# Fitting a minibinder to a colicin immunity domain

The chemical problem at this site was how to cover a few greasy side chains surrounded by negative charge. The target, a colicin immunity domain-containing protein from an unclassified Nocardioides, presented Ile59, Phe64 and Leu66 among aspartates, glutamates and exposed backbone. All structures and outcomes here were computed rather than measured, so the predictions could be mistaken.

Target sequence: MMDETARPLIVLTQSFLAGEMDASTFDEGFREIFSRMPHLEEETFFALENLAVACSDYIEEPEFRLEETDLDEEGLRAAATHALTRLGLA

Starting binder: SHTLKELRAIAAKARDLYKALQKKYPIEIRSVESTVDDLFAQVDGTDNEEIKVQLIKEILKILTKFYQNQKSISADEEIYEMIHEIASLLKQ

This is the structural model for those sequences.
Amino acid sequence: MMDETARPLIVLTQSFLAGEMDASTFDEGFREIFSRMPHLEEETFFALENLAVACSDYIEEPEFRLEETDLDEEGLRAAATHALTRLGLA
Amino acid sequence: SHTLKELRAIAAKARDLYKALQKKYPIEIRSVESTVDDLFAQVDGTDNEEIKVQLIKEILKILTKFYQNQKSISADEEIYEMIHEIASLLKQ
């Protein structure tokens, strides 16, 4: 069952995965909304927090990636898909 | 690996990047200034090469992510080249 409080983040993630926004816009928007999110159910919070961490690790330019944990767009899409799967939505 | 002399030179380049970002995005940069200022103080406060390189990498990550968020409106070739140079030096 989806936590209605999390709906804005879920919709944003689905839009990104559908190709309706680019990764940089998704990264910024997701982190902005998550930082203001009120209390979430525990399982929902952990799934979305994991994706927020992935957004923080997303580095658009390959030449600027310095750490093994830095993600390209494919990695960010995988994290987004994983988050929705944990929530029963993918 | 890097010597302390090399790391101090790289840190100086990171400070030049930070100043350039502060000049170009004076309002927006405020969102990261407290964190970046603290990290630079930590860079100056250590002579441990491994710690110093990790702190400089963290600064560059923050400034790179900041620039990513701004460039869709106002890209800057000079800032891109500064990031590229610092990243290249850190990869050596």

The 92-residue helical binder made contact mainly through helices 3 and 5. Each candidate changed the baseline, meaning the best binder so far, and was compared with it.

## The acidic rim and the Phe64 patch

Once the binder acquired glutamine 68 to asparagine, alanine 87 to leucine and leucine 90 to lysine, the predicted complex was far less stable. Gln68 had hydrogen-bonded to the backbone of target Glu60, and Leu90 had rested against target Leu66. No reliable binding arrangement emerged, so the new contacts were unknown.

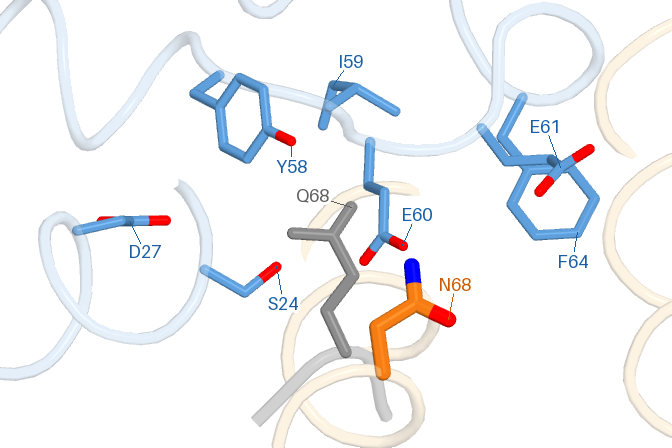
Glutamine 68 to asparagine, overlaid on the baseline pose near target Tyr58 to Glu61, with the old side chain gray, the new orange and target residues blue. The close-ups each come from a single predicted structure, whose polar contacts are dashed; the text goes by what most predictions agree on, which may be fewer bonds.

With lysine 71 to leucine and isoleucine 83 to glycine, binding was expected to decrease sharply. The changes removed a charge paired with target Glu60 and a side chain touching target Phe64. Glycine also tends to weaken helices, but without a dependable model the cause remained open.

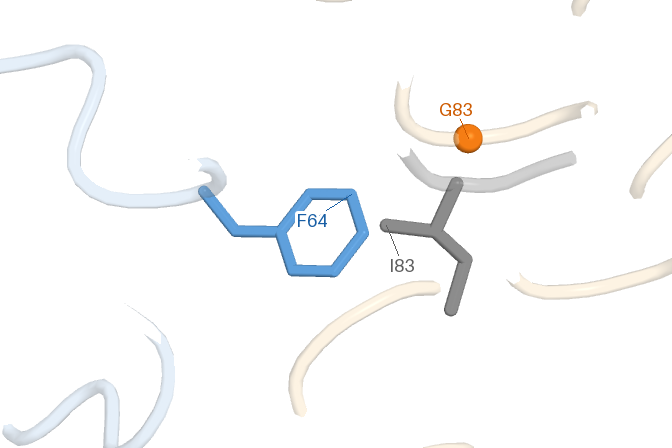
Isoleucine 83 to glycine, beside target Phe64.

After lysine 61 to arginine and glutamine 68 to lysine, the modelled interface was much less stable. Lys61 had formed salt bridges with target Asp57 and Asp70. This candidate could not be placed with confidence either, although it added positive charge opposite an acidic surface.

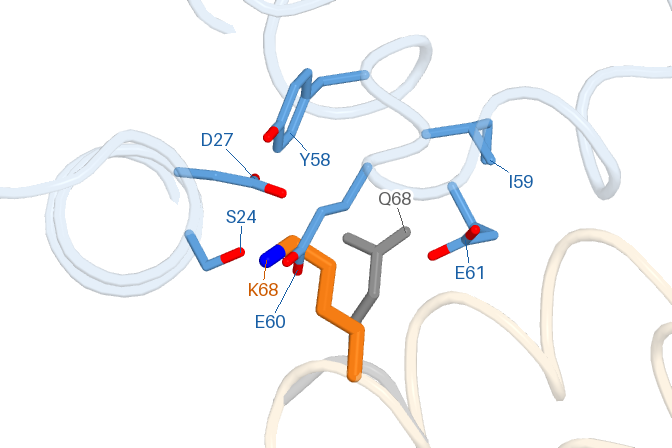
Glutamine 68 to lysine, overlaid on the baseline pose near target Tyr58 to Glu61.

The binder carrying tyrosine 80 to leucine and isoleucine 83 to leucine showed a loss of predicted affinity. Both leucines touched target Phe64, but Tyr80's hydrogen bond and packing with target Glu61 were gone. Leucine offers neither a broad ring nor a hydroxyl, which may have mattered at this partly polar edge.

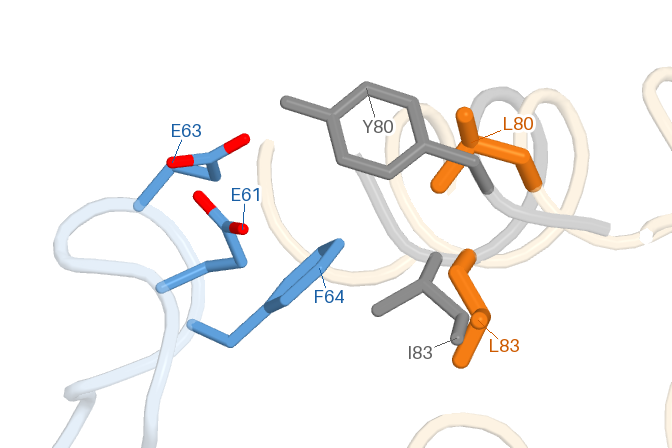
Tyrosine 80 and isoleucine 83 to leucine, near target Glu61, Glu63 and Phe64.

With tyrosine 80 to threonine, isoleucine 83 to valine and leucine 90 to alanine, the computed complex seemed more loosely bound. Val83 and Ala90 kept their hydrophobic partners, but Thr80 only grazed target Phe64 and no longer reached target Glu61. New polar contacts elsewhere apparently did not compensate for the smaller side chains.

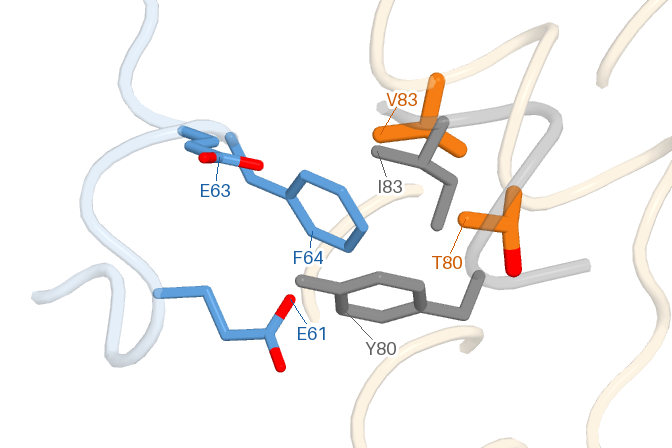
Tyrosine 80 to threonine and isoleucine 83 to valine, near target Glu61, Glu63 and Phe64.

Given lysine 65 to glutamine, glutamine 68 to phenylalanine and isoleucine 83 to alanine, the binder's predicted hold was looser. Lys65 had paired with target Asp27 and bonded to the backbone of target Cys55 and Tyr58. Neutral Gln65 made backbone bonds but lost the salt bridge. Phe68 traded its backbone bond for packing on target Glu61 and Phe64, while Ala83 still touched Phe64. The starting binder remained the baseline.

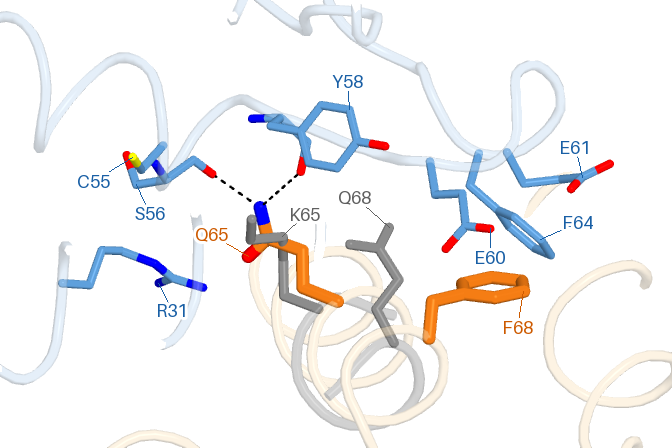
Lysine 65 to glutamine and glutamine 68 to phenylalanine, near target Ser56, Tyr58, Glu61 and Phe64.

## Positions off the contact surface

When the binder took on isoleucine 59 to threonine and isoleucine 62 to threonine, the predicted complex was more stable, and this candidate became the baseline. Neither helix 3 position touched the target consistently before or after, so the contacts did not explain the gain.

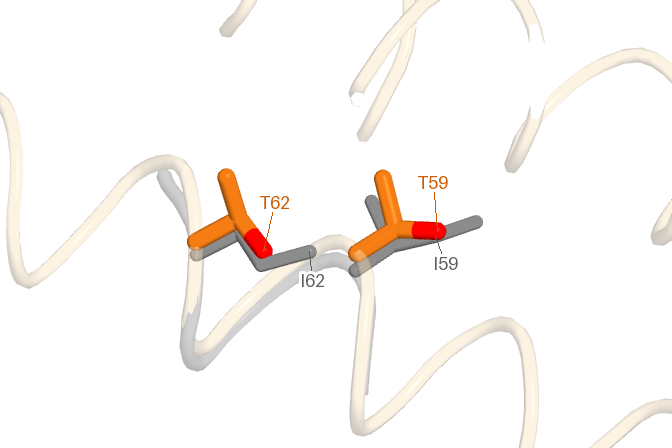
Isoleucines 59 and 62 to threonine, with no target residue close enough to draw.

For isoleucine 51 to valine, binding was expected to stay about level. This small trim in helix 3 lay away from the target and was not kept.

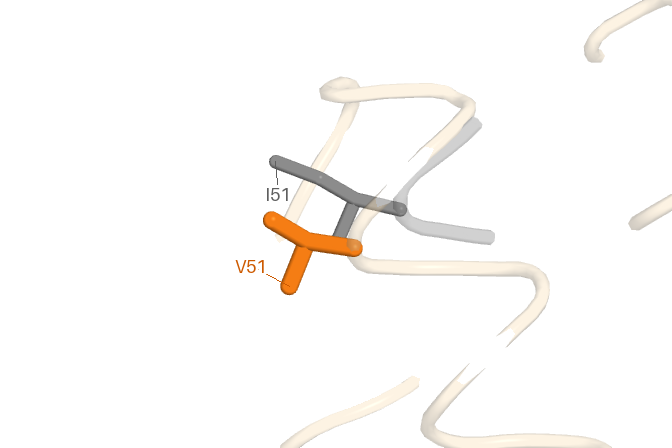
Isoleucine 51 to valine, with no target residue nearby.

After arginine 15 to glutamine, the modelled interface was about as stable as before, and the baseline stood. This helix 1 position made no lasting target contact. Elsewhere, binder His84 lost its hydrogen bond to target Glu63, suggesting that the bond contributed little.

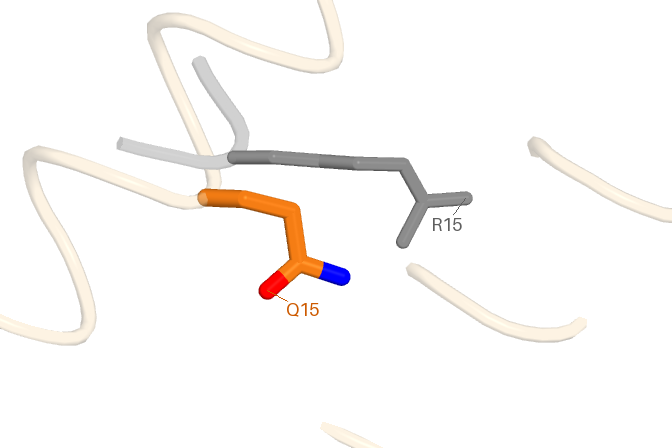
Arginine 15 to glutamine, with no target residue nearby.

## Along target Leu66 and Phe64

The binder carrying lysine 57 to arginine alone showed a large loss of predicted affinity. Lys57 had lain against target Leu66 while pairing with target Glu67. Arginine preserved the charge, yet no credible pose was found. Perhaps its broader, flat tip could not fit where lysine did.

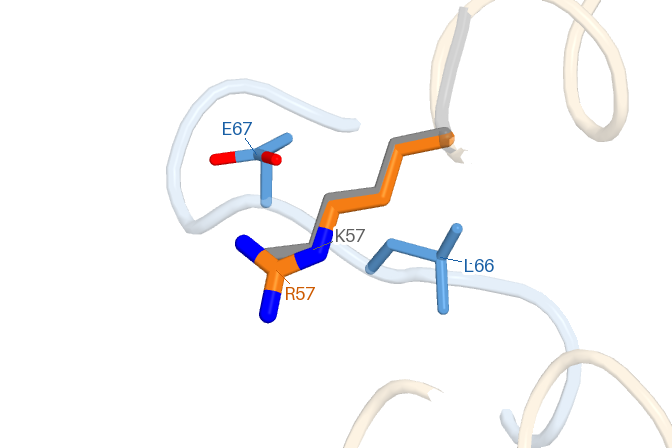
Lysine 57 to arginine, overlaid on the baseline pose beside target Leu66 and Glu67.

With lysine 57 to isoleucine, leucine 60 to lysine and alanine 87 to isoleucine, the computed complex seemed far more loosely bound. Ile57 touched target Leu66 and Glu67 but could not form the salt bridge. Lys60 bonded to the backbone of target Phe64, and Ile87 packed against that residue. Both replacements tried at position 57 thus pointed toward a need for lysine's combination of charge and shape.

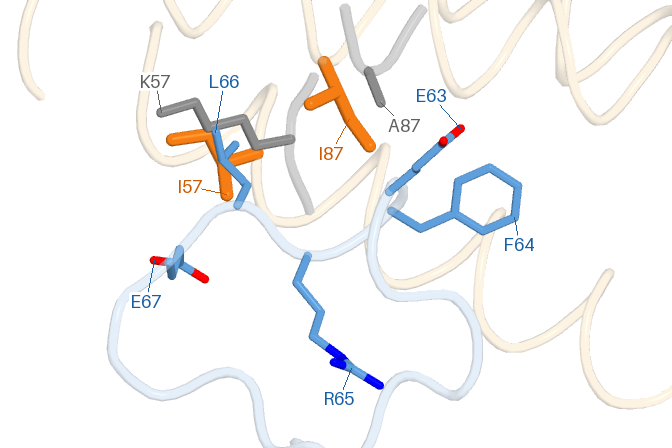
Lysine 57 and alanine 87 to isoleucine, along target Glu63 to Glu67.

Given glutamine 68 to phenylalanine, tyrosine 80 to phenylalanine and leucine 90 to serine, the predicted hold was much looser. The changes took away Gln68's means of bonding to target backbone, removed Tyr80's hydroxyl and put a small polar group where Leu90 had met target Leu66. The placement was too uncertain to show which mattered.

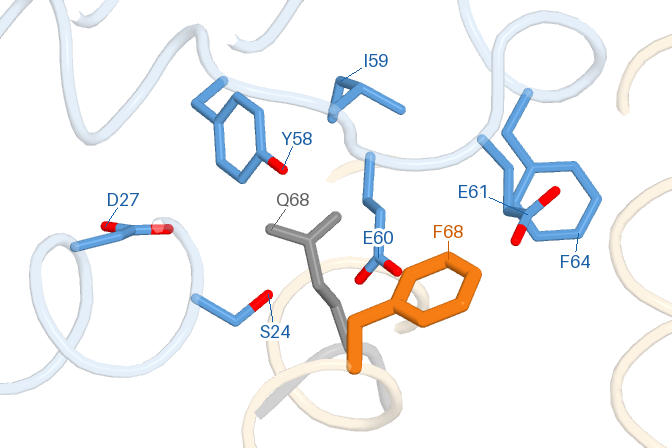
Glutamine 68 to phenylalanine, overlaid on the baseline pose near target Tyr58, Glu60 and Phe64.

Once the binder acquired threonine 64 to valine, the predicted complex was more stable, and the change was carried forward. Thr64 had touched target Phe64, whereas Val64 also reached target Ile59. Valine has nearly threonine's shape, with a methyl replacing the hydroxyl, so it probably suited this greasy spot without burying a polar group.

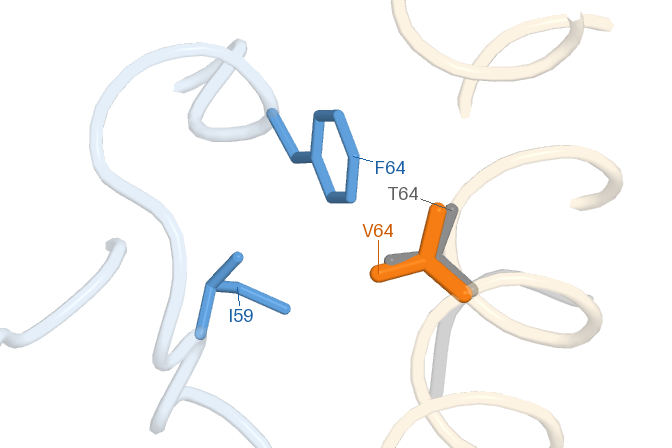
Threonine 64 to valine, beside target Ile59 and Phe64.

## Helix 3 and its neighbours

For lysine 65 to arginine, glutamine 68 to glutamate and leucine 90 to tyrosine, binding was expected to fall steeply. Arg65 kept the salt bridge to target Asp27, Glu68 bonded to the backbone of target Glu60 and Glu61, and Tyr90 added a hydrogen bond to target Glu67. These contacts offered no obvious explanation, though placing Glu68 among acids may have been costly.

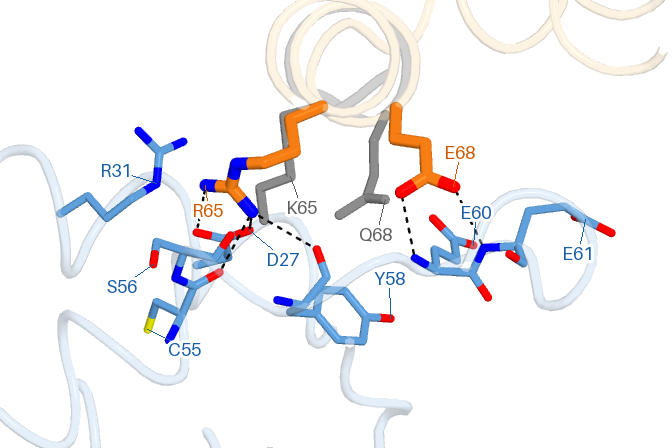
Lysine 65 to arginine and glutamine 68 to glutamate, near target Asp27, Arg31, Glu60 and Glu61.

After asparagine 69 to isoleucine and leucine 90 to glutamine, the modelled interface was far less stable. Ile69 still lay against target Glu28, but Gln90 scarcely reached target Leu66, and binder Gln68 lost its bond to the backbone of target Tyr58. A greasy group facing an acid and a polar group facing a leucine were both plausible mismatches.

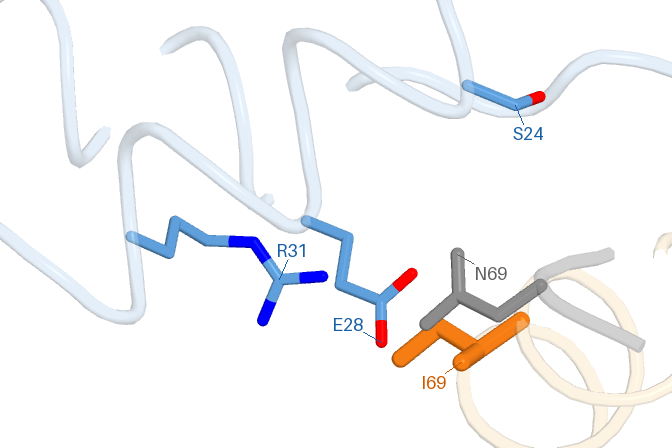
Asparagine 69 to isoleucine, near target Ser24, Glu28 and Arg31.

The binder carrying lysine 61 to isoleucine, lysine 71 to arginine and tyrosine 80 to tryptophan showed a large drop in predicted affinity, with no trustworthy pose. Isoleucine could not have maintained Lys61's salt bridges to target Asp57 and Asp70, though the bulkier residues at 71 and 80 may also have contributed.

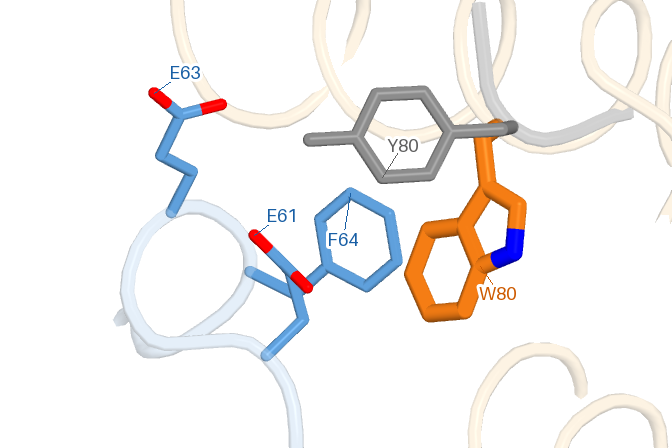
Tyrosine 80 to tryptophan, overlaid on the baseline pose near target Glu61, Glu63 and Phe64.

With isoleucine 27 to aspartate, glutamine 70 to asparagine and histidine 84 to alanine, the computed complex seemed more tightly bound, and all three entered the baseline. Binder positions 27 and 70 had no steady contacts, and Ala84 gave up histidine's bond to target Glu63. Meanwhile, binder Tyr67 settled against target Phe64, and Lys71 left target Glu60 for Asp22 and Ser24. That rearrangement may have helped, but no single change could be credited.

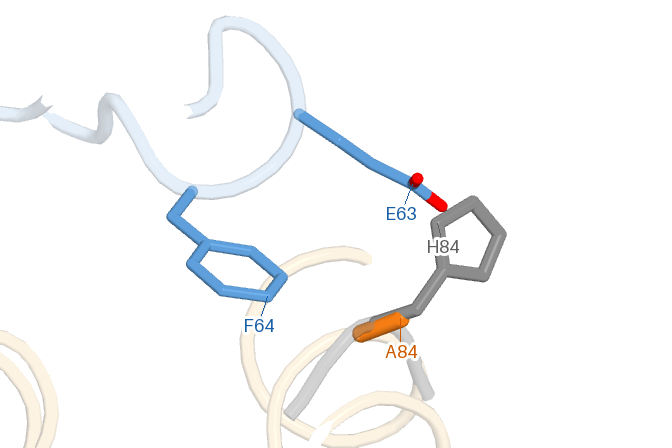
Histidine 84 to alanine, beside target Glu63 and Phe64.

Given lysine 65 to glutamate, lysine 71 to arginine and isoleucine 83 to leucine, the predicted hold was far looser. Glu65 paired with target Arg31, but it faced the like charge of target Asp27 and lost the backbone bonds. Arg71 lost touch with target Asp22 and Ser24, while Leu83 stayed on target Phe64. Position 65 appeared better suited to Asp27 and the backbone than to Arg31.

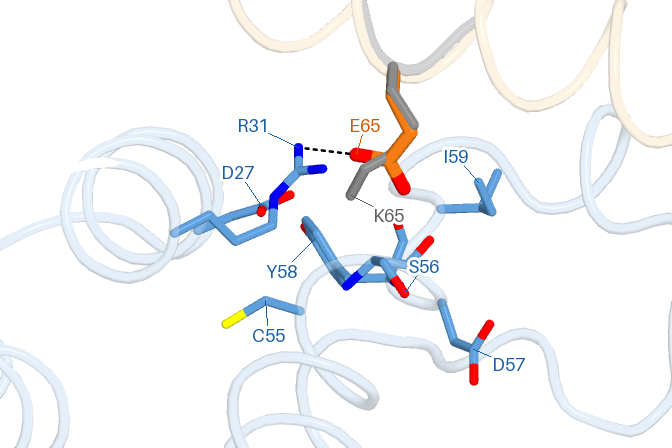
Lysine 65 to glutamate, near target Asp27, Arg31, Cys55 and Tyr58.

When the binder took on valine 64 to tyrosine, the predicted complex was less stable. The ring retained contact with target Ile59 and Phe64 and added a backbone bond to target Glu61. However, binder Lys57 and Lys61 lost their salt bridges to target Glu67 and Asp57, respectively, suggesting that the bulk displaced its neighbours.

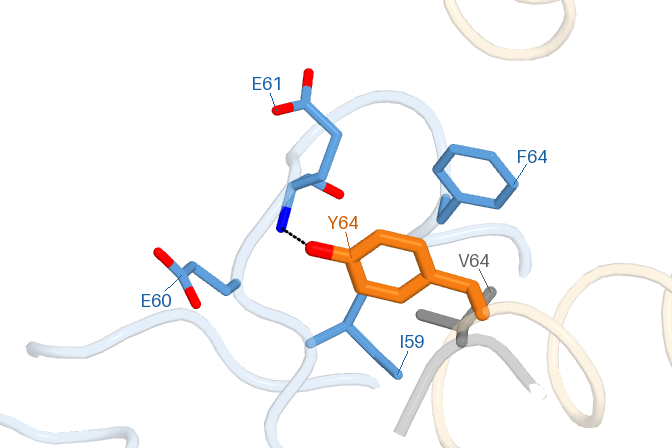
Valine 64 to tyrosine, near target Ile59, Glu61 and Phe64.

## What the site asks of a binder

The best design combined Asp27, Thr59, Thr62, Val64, Asn70 and Ala84. It was predicted to bind far better than the start, with a confidently modelled interface.

Final binder: SHTLKELRAIAAKARDLYKALQKKYPDEIRSVESTVDDLFAQVDGTDNEEIKVQLIKETLKTLVKFYQNNKSISADEEIYEMIAEIASLLKQ

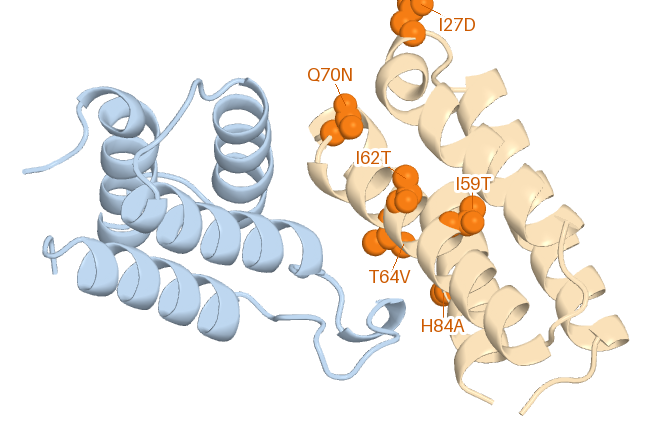
The final complex, with the target pale blue, the binder pale orange and side chains differing from the start as orange spheres.

The predictions favored a compact hydrophobic residue at binder position 64, against target Ile59 and Phe64. Binder Tyr67, Tyr80 and Ile83 completed the cover over Phe64, while Leu90 and Lys91 covered target Leu66.

Around that centre they favored lysines: binder Lys57 for target Glu67, Lys61 for Asp57 and Asp70, Lys65 for Asp27 and nearby backbone, and Lys71 for Asp22. Neutral, polar Gln68 bonded to target backbone, and Asn69 lay against target Glu28.

The clearest things to avoid were arginine at binder position 57 and a large ring at 64, each tested alone. Evidence from combined changes also argued against replacing the other rim lysines, reversing the charge at 65, or altering Gln68, Tyr80 or Leu90.